# Side-chain preferences of a nanobody against an NfeD-like domain

The nanobody studied here covers a mixed surface on an NfeD-like C-terminal domain-containing protein from Gammaproteobacteria. The patch takes in the start of the target chain and its first strand, parts of two later strands, a short helical stretch and adjoining loops.

Target sequence: MEFVEIELTQGNINNNHLYLSSVLEFFPPDSIGGSNESSLAPRVLEVHSGIASPVRTDIAGDKKIFRRRAWIGEFFEVHNLAAGDRVVIEKTGTDRYHVYPKRT

Starting nanobody (VHH): QVQLVESGGGLVQAGGSLRLSCAASGRTSSINNIGWFRRAPGKEREFVATILWKSGSEFYTDSVKGRFTISRDHAKNTVSLQMNSLRPEDTAVYYCAARIGKTTYVIAEKYDYWGQGTRVTVSA

Here is the predicted structure of the unmutated complex.
């Protein structure tokens, strides 16, 4: 089992973004796609939020977020997350990741 | 570059408690997490618990959840493992270990620095 933890900032909450920059090395380098000239990266990840069906996505290289991110706002709302709260990203299989709140 | 020293092991009856300590020294600012592992006779090291150095977030193996508590003392640069409701199957040599980097692992091969171990014996 391997995982990383992200502390949410007000910027995360305000923009409905989960910034991955502090933990980018946790993900396969070939899952990081381009920004303005990009197709998807050659490797996509299966992301399980626990609140909806899994999302298949790469990582956008400019903002360092999951490219498919529509679920983030609902995830923050369902879990009542705010700045200072923490989120865990756990690798649960080949190219499979589970995202969940760390309650403290 | 990082030195770890465990203490607090001993002999205790089932149902009892022990508190282990792990003193970290050296370049401790690079530590991602401190973990506790244990090795029972004839077995491989297994993960027990870890605490993330900066956030203080705690993670436990299922068999110790609710019985063991990991904590960090910011002033003393130490990590402690409070072990309550001890059982004979908790008998092992307990090791603290430090991981450098940003990814947290629960497998021993990913840890960079190790203490010498402290023996815990839980009698029936």
């Amino acid at each position: 089992m391997e995982f990383v933890e992200i502390e949410l900032t007000q910027g995360n909450i305000n923009n409905n973004h989960l910034y991955l920059s502090s933990v980018l090395e946790f993900f396969p380098p070939d899952s990081i796609g381009g920004s303005n000239e990009s197709s998807l990266a050659p490797r996509v990840l299966e992301v399980h939020s626990g609140i909806a069906s899994p999302v298949r996505t790469d990582i956008a290289g400019d903002k360092k977020i999951f490219r498919r991110r529509a679920w983030i706002g609902e995830f923050f709302e369902v879990h009542n997350l705010a700045a200072g709260d923490r989120v865990v990203i756990e690798k649960t299989g080949t190219d499979r990741y589970h995202v969940y709140p760390k309650r403290t | 570059q990082v030195q770890l020293v465990e203490s607090g092991g001993g002999l205790v009856q089932a149902g009892g408690s022990l508190r282990l300590s792990c003193a970290a020294s050296g370049r401790t600012s690079s530590i991602n997490n401190i973990g506790w592992f244990r090795r029972a006779p004839g077995k491989e090291r297994e993960f027990v618990a870890t605490i993330l150095w900066k956030s203080g977030s705690e993670f436990y193996t299922d068999s110790v959840k609710g019985r063991f508590t990991i904590s960090r003392d910011h002033a003393k640069n130490t990590v402690s493992l409070q072990m309550n409701s001890l059982r004979p199957e908790d008998t092992a040599v307990y090791y603290c270990a430090a991981r450098i980097g940003k990814t947290t692992y629960v497998i021993a091969e990913k840890y960079d620095y190790w203490g010498q171990g402290t023996r815990v014996t839980v009698s029936a």

All structures and effects on binding described below are computed by structure prediction, and none is measured in the laboratory. Residues are numbered sequentially along each chain, not by an antibody scheme. Each variant is made from, and compared with, the best design so far, called the parent.

(1) The first variant swaps F to W at position 59, in the binder's CDR2. The starting design has no reliable placement on the target, so no contacts can be assigned to the phenylalanine. The variant outperforms it in silico and becomes the parent. W59 rests against target M1, F3, E5, V88, Y100 and K102, and hydrogen-bonds to E5. The indole probably suits this partly hydrophobic patch because it offers a broader ring and an NH donor that phenylalanine lacks.

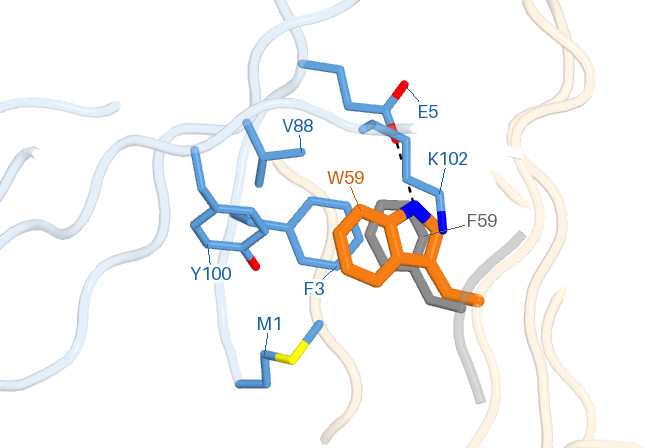
F to W at position 59, with the old side chain in gray, the new one in orange, and target M1, F3, E5, V88, Y100 and K102 in blue. The close-ups each come from a single predicted structure, whose polar contacts are dashed; the discussion ignores those that don't recur across predictions.

(2) In CDR3, the swap of K to V at position 102 replaces a binder lysine that lies against target E25. This variant outperforms the parent by a wide margin in silico and is carried forward. V102 keeps the contact with E25, while binder Y105 loses a hydrogen bond to target E2. Although lysine looks a natural partner for glutamate, a compact nonpolar side chain may fit beside the target helix better than a long, flexible one.

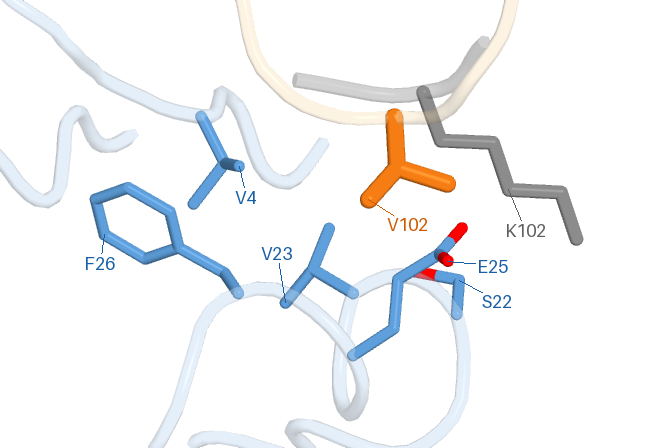
K to V at binder position 102, with target V4, S22, V23, E25 and F26.

(3) Changing R to D at position 99 reverses the charge of a CDR3 residue that has no persistent contact with the target. In silico, the variant underperforms severely, and R99 stays. The nanobody can no longer be placed with confidence. Interface contacts do not explain this, though the arginine may support the shape of the loop.

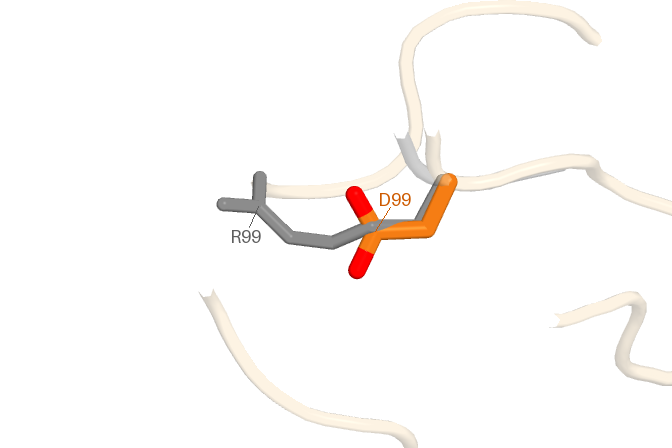
R to D at position 99, with the variant laid onto the parent's pose and no target residue near enough to draw.

(4) The CDR2 serine exchanged in S to E at position 55 only grazes target E5 and R86. The variant underperforms the parent in silico and is set aside. E55 leans on target R86, binder W59 adds packing against target E5, and binder Y105 regains its hydrogen bond to target E2. The cost of placing a carboxylate near the acidic E5 may outweigh these additions.

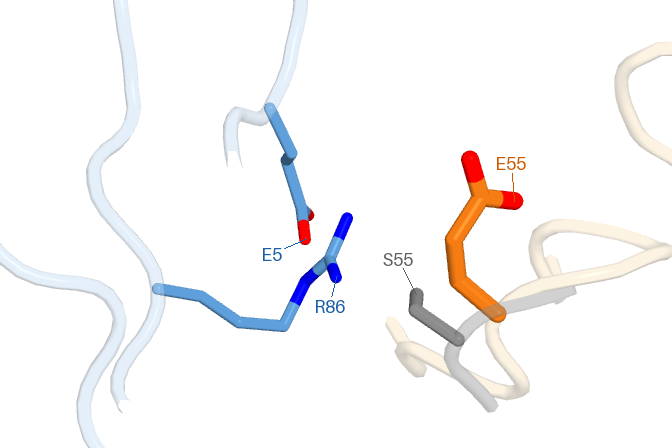
S to E at position 55, beside target E5 and R86.

(5) The swap of G to K at position 101 adds a long, positive side chain where CDR3 lightly brushes target E25. It underperforms heavily in silico, so the glycine is kept. K101 finds no lasting partner on the target, although the W59 packing and Y105 hydrogen bond of variant 4 appear again. The loop may depend on glycine's small size or backbone freedom.

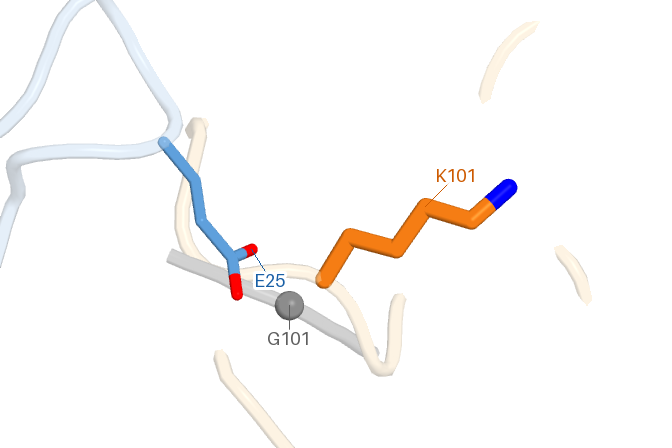
G to K at position 101, with target E25.

(6) With V to S at position 102, a small polar residue replaces the binder valine that sits against target E25. The result falls far short of the parent in silico, and valine remains. S102 makes only glancing contact with target V4 and E25, while binder Y105 recovers its bond to target E2. Serine presumably has too little nonpolar bulk to fill the site.

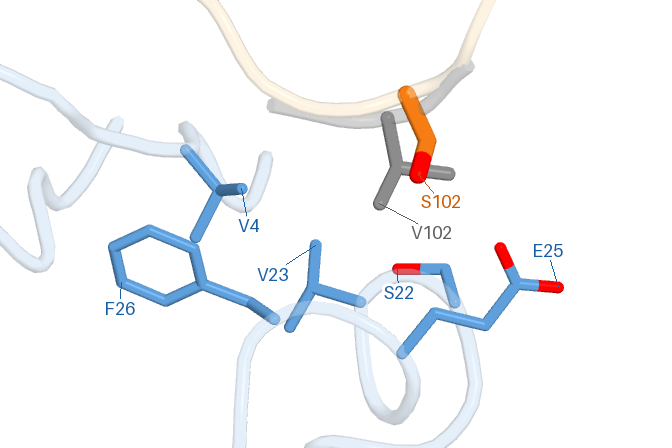
V to S at binder position 102, among target V4, S22, V23, E25 and F26.

(7) Next comes W to Q at position 59. In this parent the tryptophan contacts target M1, F3, V88, Y100 and K102 and hydrogen-bonds to E5. The variant greatly underperforms in silico and is dropped. No dependable binding pose emerges, which suggests that a hydrogen-bond donor cannot replace the indole without also supplying its broad, flat surface.

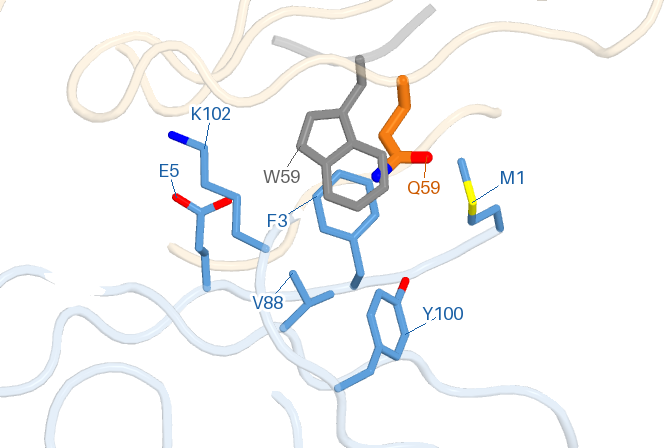
W to Q at position 59, with target M1, F3, E5, V88, Y100 and K102.

(8) The swap of T to V at position 104 replaces a hydroxyl with a methyl group in CDR3. The threonine lies against target F3, and their backbones share a hydrogen bond. In silico the variant outperforms the parent and takes its place. V104 preserves both interactions, binder W59 gains packing against target E5, and binder V102 gains a backbone hydrogen bond to target E25. Valine likely retains the branched shape that favors a strand while presenting a less polar face to the phenyl ring.

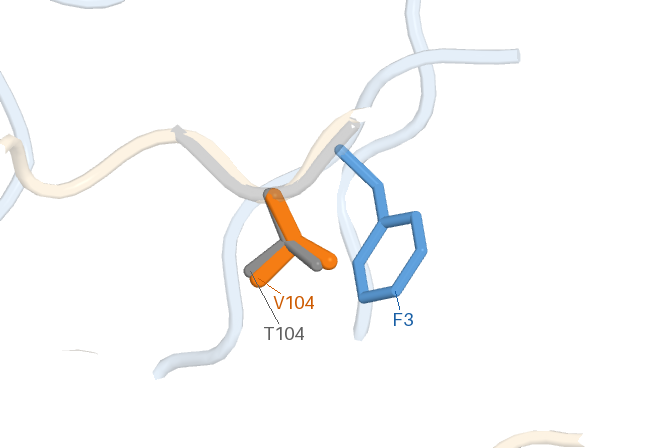
T to V at position 104, next to target F3.

(9) Further along CDR3, V to I at position 106 enlarges a residue that touches target M1 and pairs with it through a main-chain hydrogen bond. The variant is roughly level with the parent in silico, and V106 is retained. Isoleucine makes the same contacts, so its extra carbon seems to be accommodated without adding anything useful.

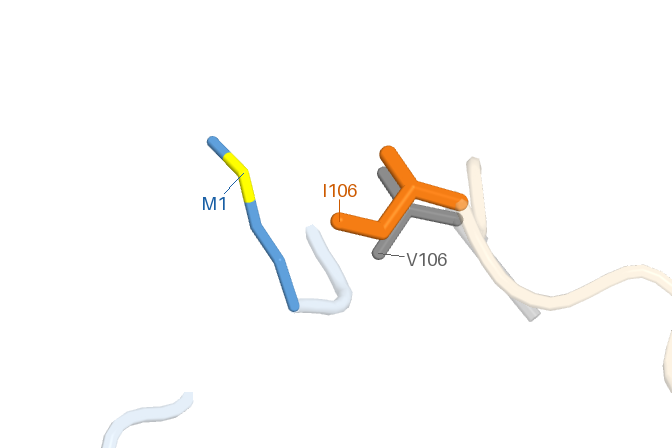
V to I at position 106, next to target M1.

(10) The swap of W to L at position 59 puts an aliphatic side chain in place of the indole, which now contacts target M1, F3, E5, V88, Y100 and K102 and hydrogen-bonds to E5. This variant underperforms by a large margin in silico and is not kept. L59 reaches only M1 and F3, and the hydrogen bond is gone. Hydrophobicity alone appears insufficient when the side chain cannot span the patch.

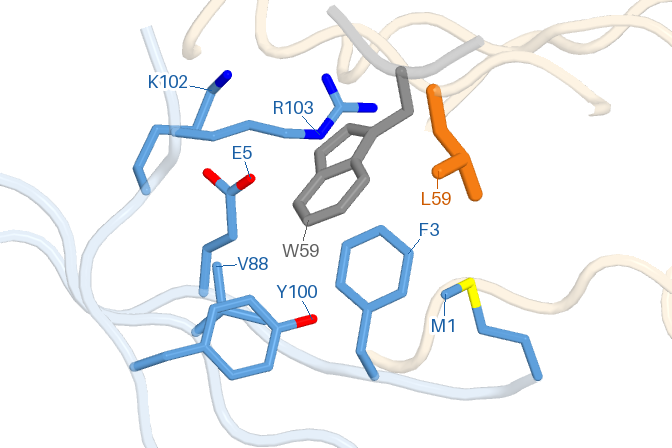
W to L at position 59, with target M1, F3, E5, V88, Y100, K102 and R103.

(11) In CDR2, L to D at position 52 replaces a leucine that rests on target E5. The variant underperforms sharply in silico, leaving the parent unchanged. Its position on the target becomes uncertain. A plausible cause is that aspartate both removes nonpolar packing and brings a negative charge up to the target glutamate.

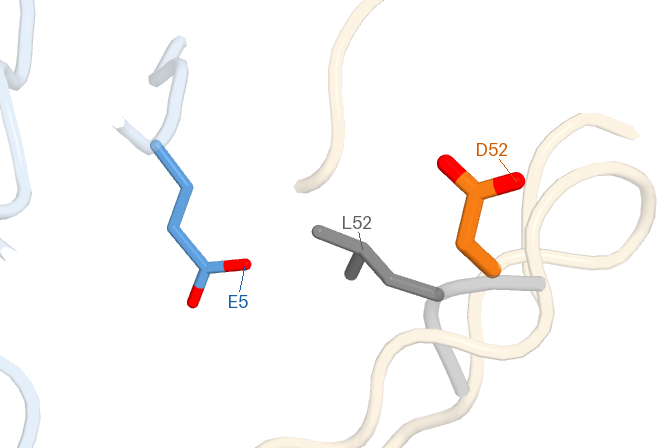
L to D at position 52, beside target E5.

(12) Exchanging W to K at position 59 introduces a positive charge where the indole bonds to target E5 and covers the patch around F3, V88 and Y100. In silico, the swap underperforms drastically, and tryptophan stays. Like leucine, K59 contacts only target M1 and F3, with no bond to E5. A thin, flexible chain seems a poor substitute for the ring, even with a charge complementary to E5.

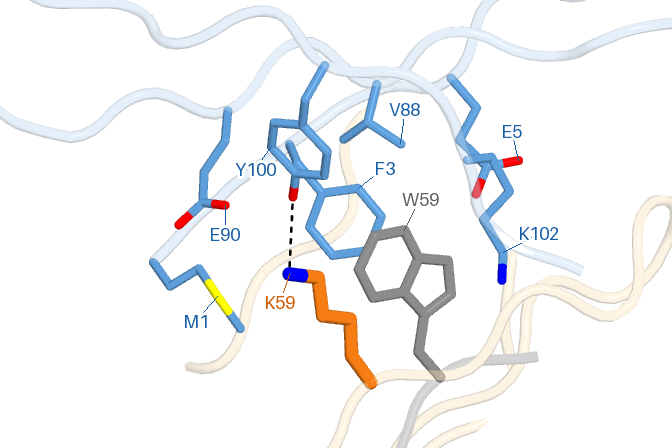
W to K at position 59, with target M1, F3, E5, V88, E90, Y100 and K102.

(13) The swap of E to L at position 58 alters a CDR2 residue that has a backbone hydrogen bond to target K102. The variant strongly underperforms the parent in silico and is discarded. L58 keeps that bond, so the contacts leave the loss unexplained. The glutamate's charge may be useful near the target lysine, or its polarity may suit an exposed position.

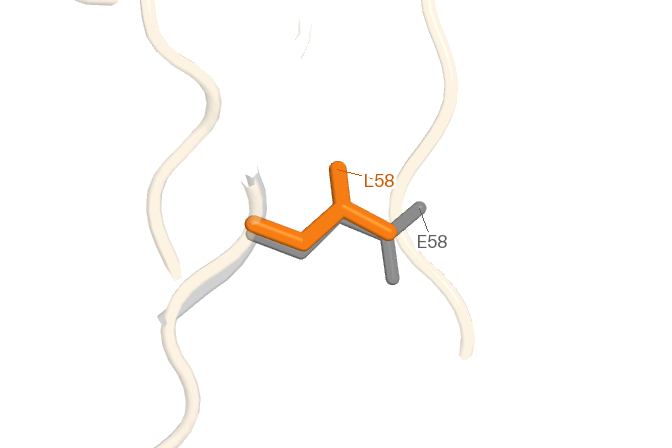
E to L at position 58, with no target residue close enough to be drawn.

(14) The swap of W to Q at position 59 recurs, now in the parent carrying V104, whose indole both presses against and bonds to target E5 while covering M1, F3, V88, Y100 and K102. Again it underperforms severely in silico and is not adopted. This time a pose is obtained, with Q59 touching target F3 and hydrogen-bonding to target K102. That bond apparently cannot repay the loss of the wider packing and the bond to E5.

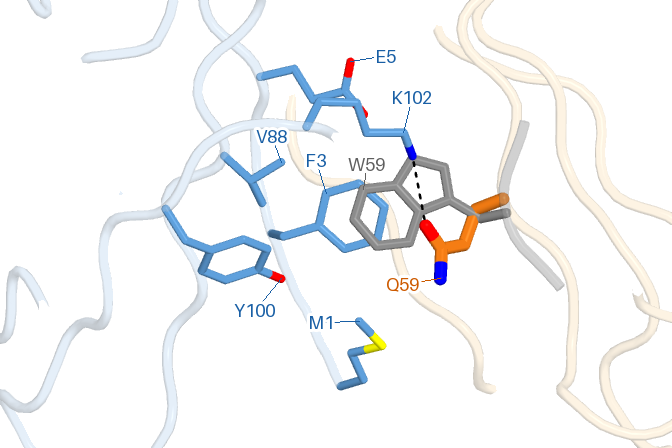
W to Q at position 59, shown with target M1, F3, E5, V88, Y100 and K102.

(15) With S to Y at position 57, a large aromatic residue replaces a CDR2 serine that hydrogen-bonds to target E5. The variant underperforms by a wide margin in silico, and S57 remains. The prediction settles on no trustworthy arrangement of the complex. Tyrosine carries its hydroxyl much farther from the backbone, so it probably forfeits the bond and crowds the interface.

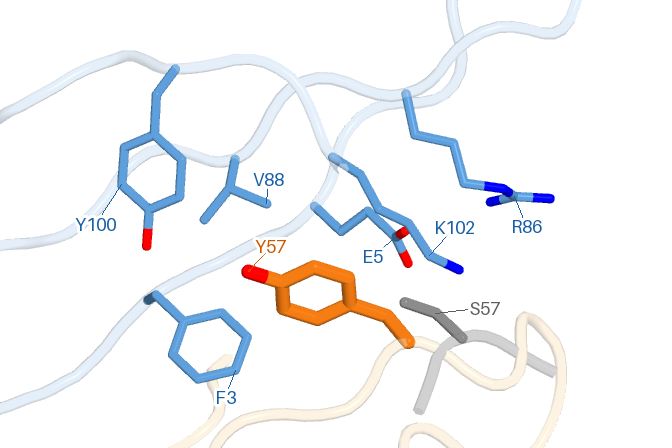
S to Y at position 57, with target F3, E5, R86, V88, Y100 and K102.

(16) The swap of W to Y at position 59 sets a different aromatic donor where the indole bonds to target E5 and spans the patch around M1, F3 and Y100. It underperforms in silico, though less steeply than leucine, lysine or glutamine, and the parent stands. Y59 keeps the bond to E5 and lies against target F3, V88 and K102, but loses packing with M1, E5 and Y100. Binder S55 and S57 gain hydrogen bonds to target E5 and R86, respectively. The smaller ring seems to reproduce only part of the indole's fit.

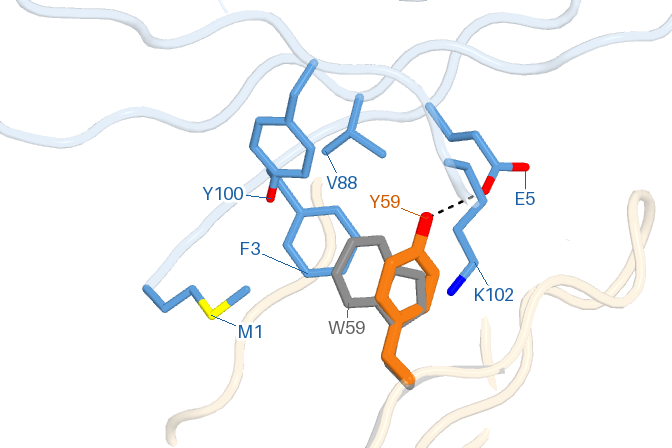
W to Y at position 59, among target M1, F3, E5, V88, Y100 and K102.

(17) Changing S to T at position 55 adds a methyl group to the serine that skims target E5 and R86. In silico the variant about matches the parent, which is retained. T55 forms a backbone hydrogen bond to R86 without evident benefit. Taken with variant 4, this suggests a peripheral site that accepts small neutral residues more readily than a longer acidic one.

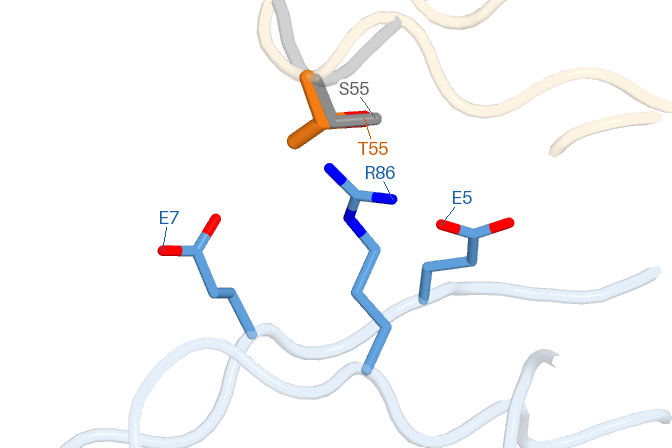
S to T at position 55, with target E5, E7 and R86.

(18) The swap of G to N at position 101 places a neutral amide at the CDR3 glycine that only just reaches target E25. The variant underperforms greatly in silico and is set aside. It yields no convincing pose. Since lysine also fares poorly here, the likelier difficulty is limited room or a backbone geometry suited to glycine, rather than charge.

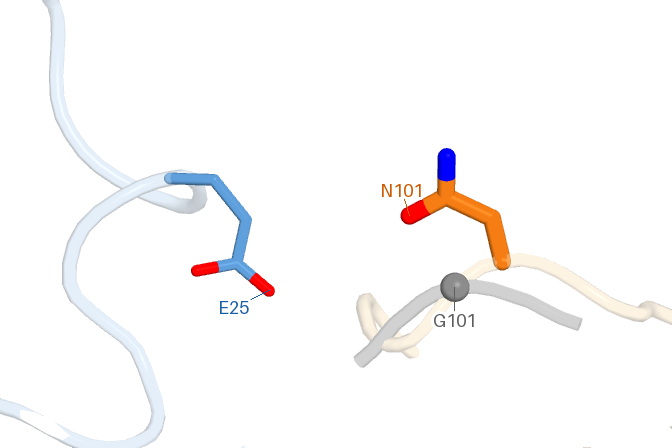
G to N at position 101, near target E25.

The best design overall is variant 8, which combines F to W at position 59, K to V at position 102 and T to V at position 104. It far outperforms the starting nanobody in silico, and its interface is predicted with confidence.

Final nanobody: QVQLVESGGGLVQAGGSLRLSCAASGRTSSINNIGWFRRAPGKEREFVATILWKSGSEWYTDSVKGRFTISRDHAKNTVSLQMNSLRPEDTAVYYCAARIGVTVYVIAEKYDYWGQGTRVTVSA

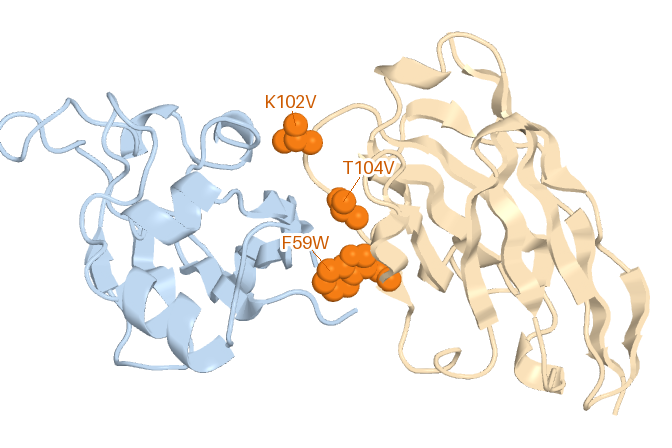
The whole final complex, with the target in pale blue, the binder in pale orange and the side chains that differ from the start as orange spheres.

Against this target, the predictions favor a binder that engages the first strand with both CDR2 and CDR3. In CDR2, position 59 is best served by tryptophan, which covers target M1, F3, V88, Y100 and K102 while packing against and hydrogen-bonding to E5. The same target glutamate meets the nonpolar L52 and the small hydroxyl side chain of S57. Glutamate is preferred to leucine at binder position 58, and position 55 takes serine or threonine.

In CDR3, the modelled backbone at positions 104 and 106 pairs with target F3 and M1, while binder T103 and Y105 lie against target F26 and E2. Branched nonpolar side chains are favored along this stretch: valine at 102 and 104, and valine or isoleucine at 106. Binder R99 and G101 are worth keeping despite their minimal contact with the target.

The predictions disfavor smaller or non-aromatic residues at binder position 59, acidic residues at 52 and 55 near target E5, a bulky ring at 57, and lysine or serine at 102. They also caution against matching charges by proximity alone, since lysine at 59, 101 or 102 ranks well below an uncharged alternative even though each site neighbors a target glutamate.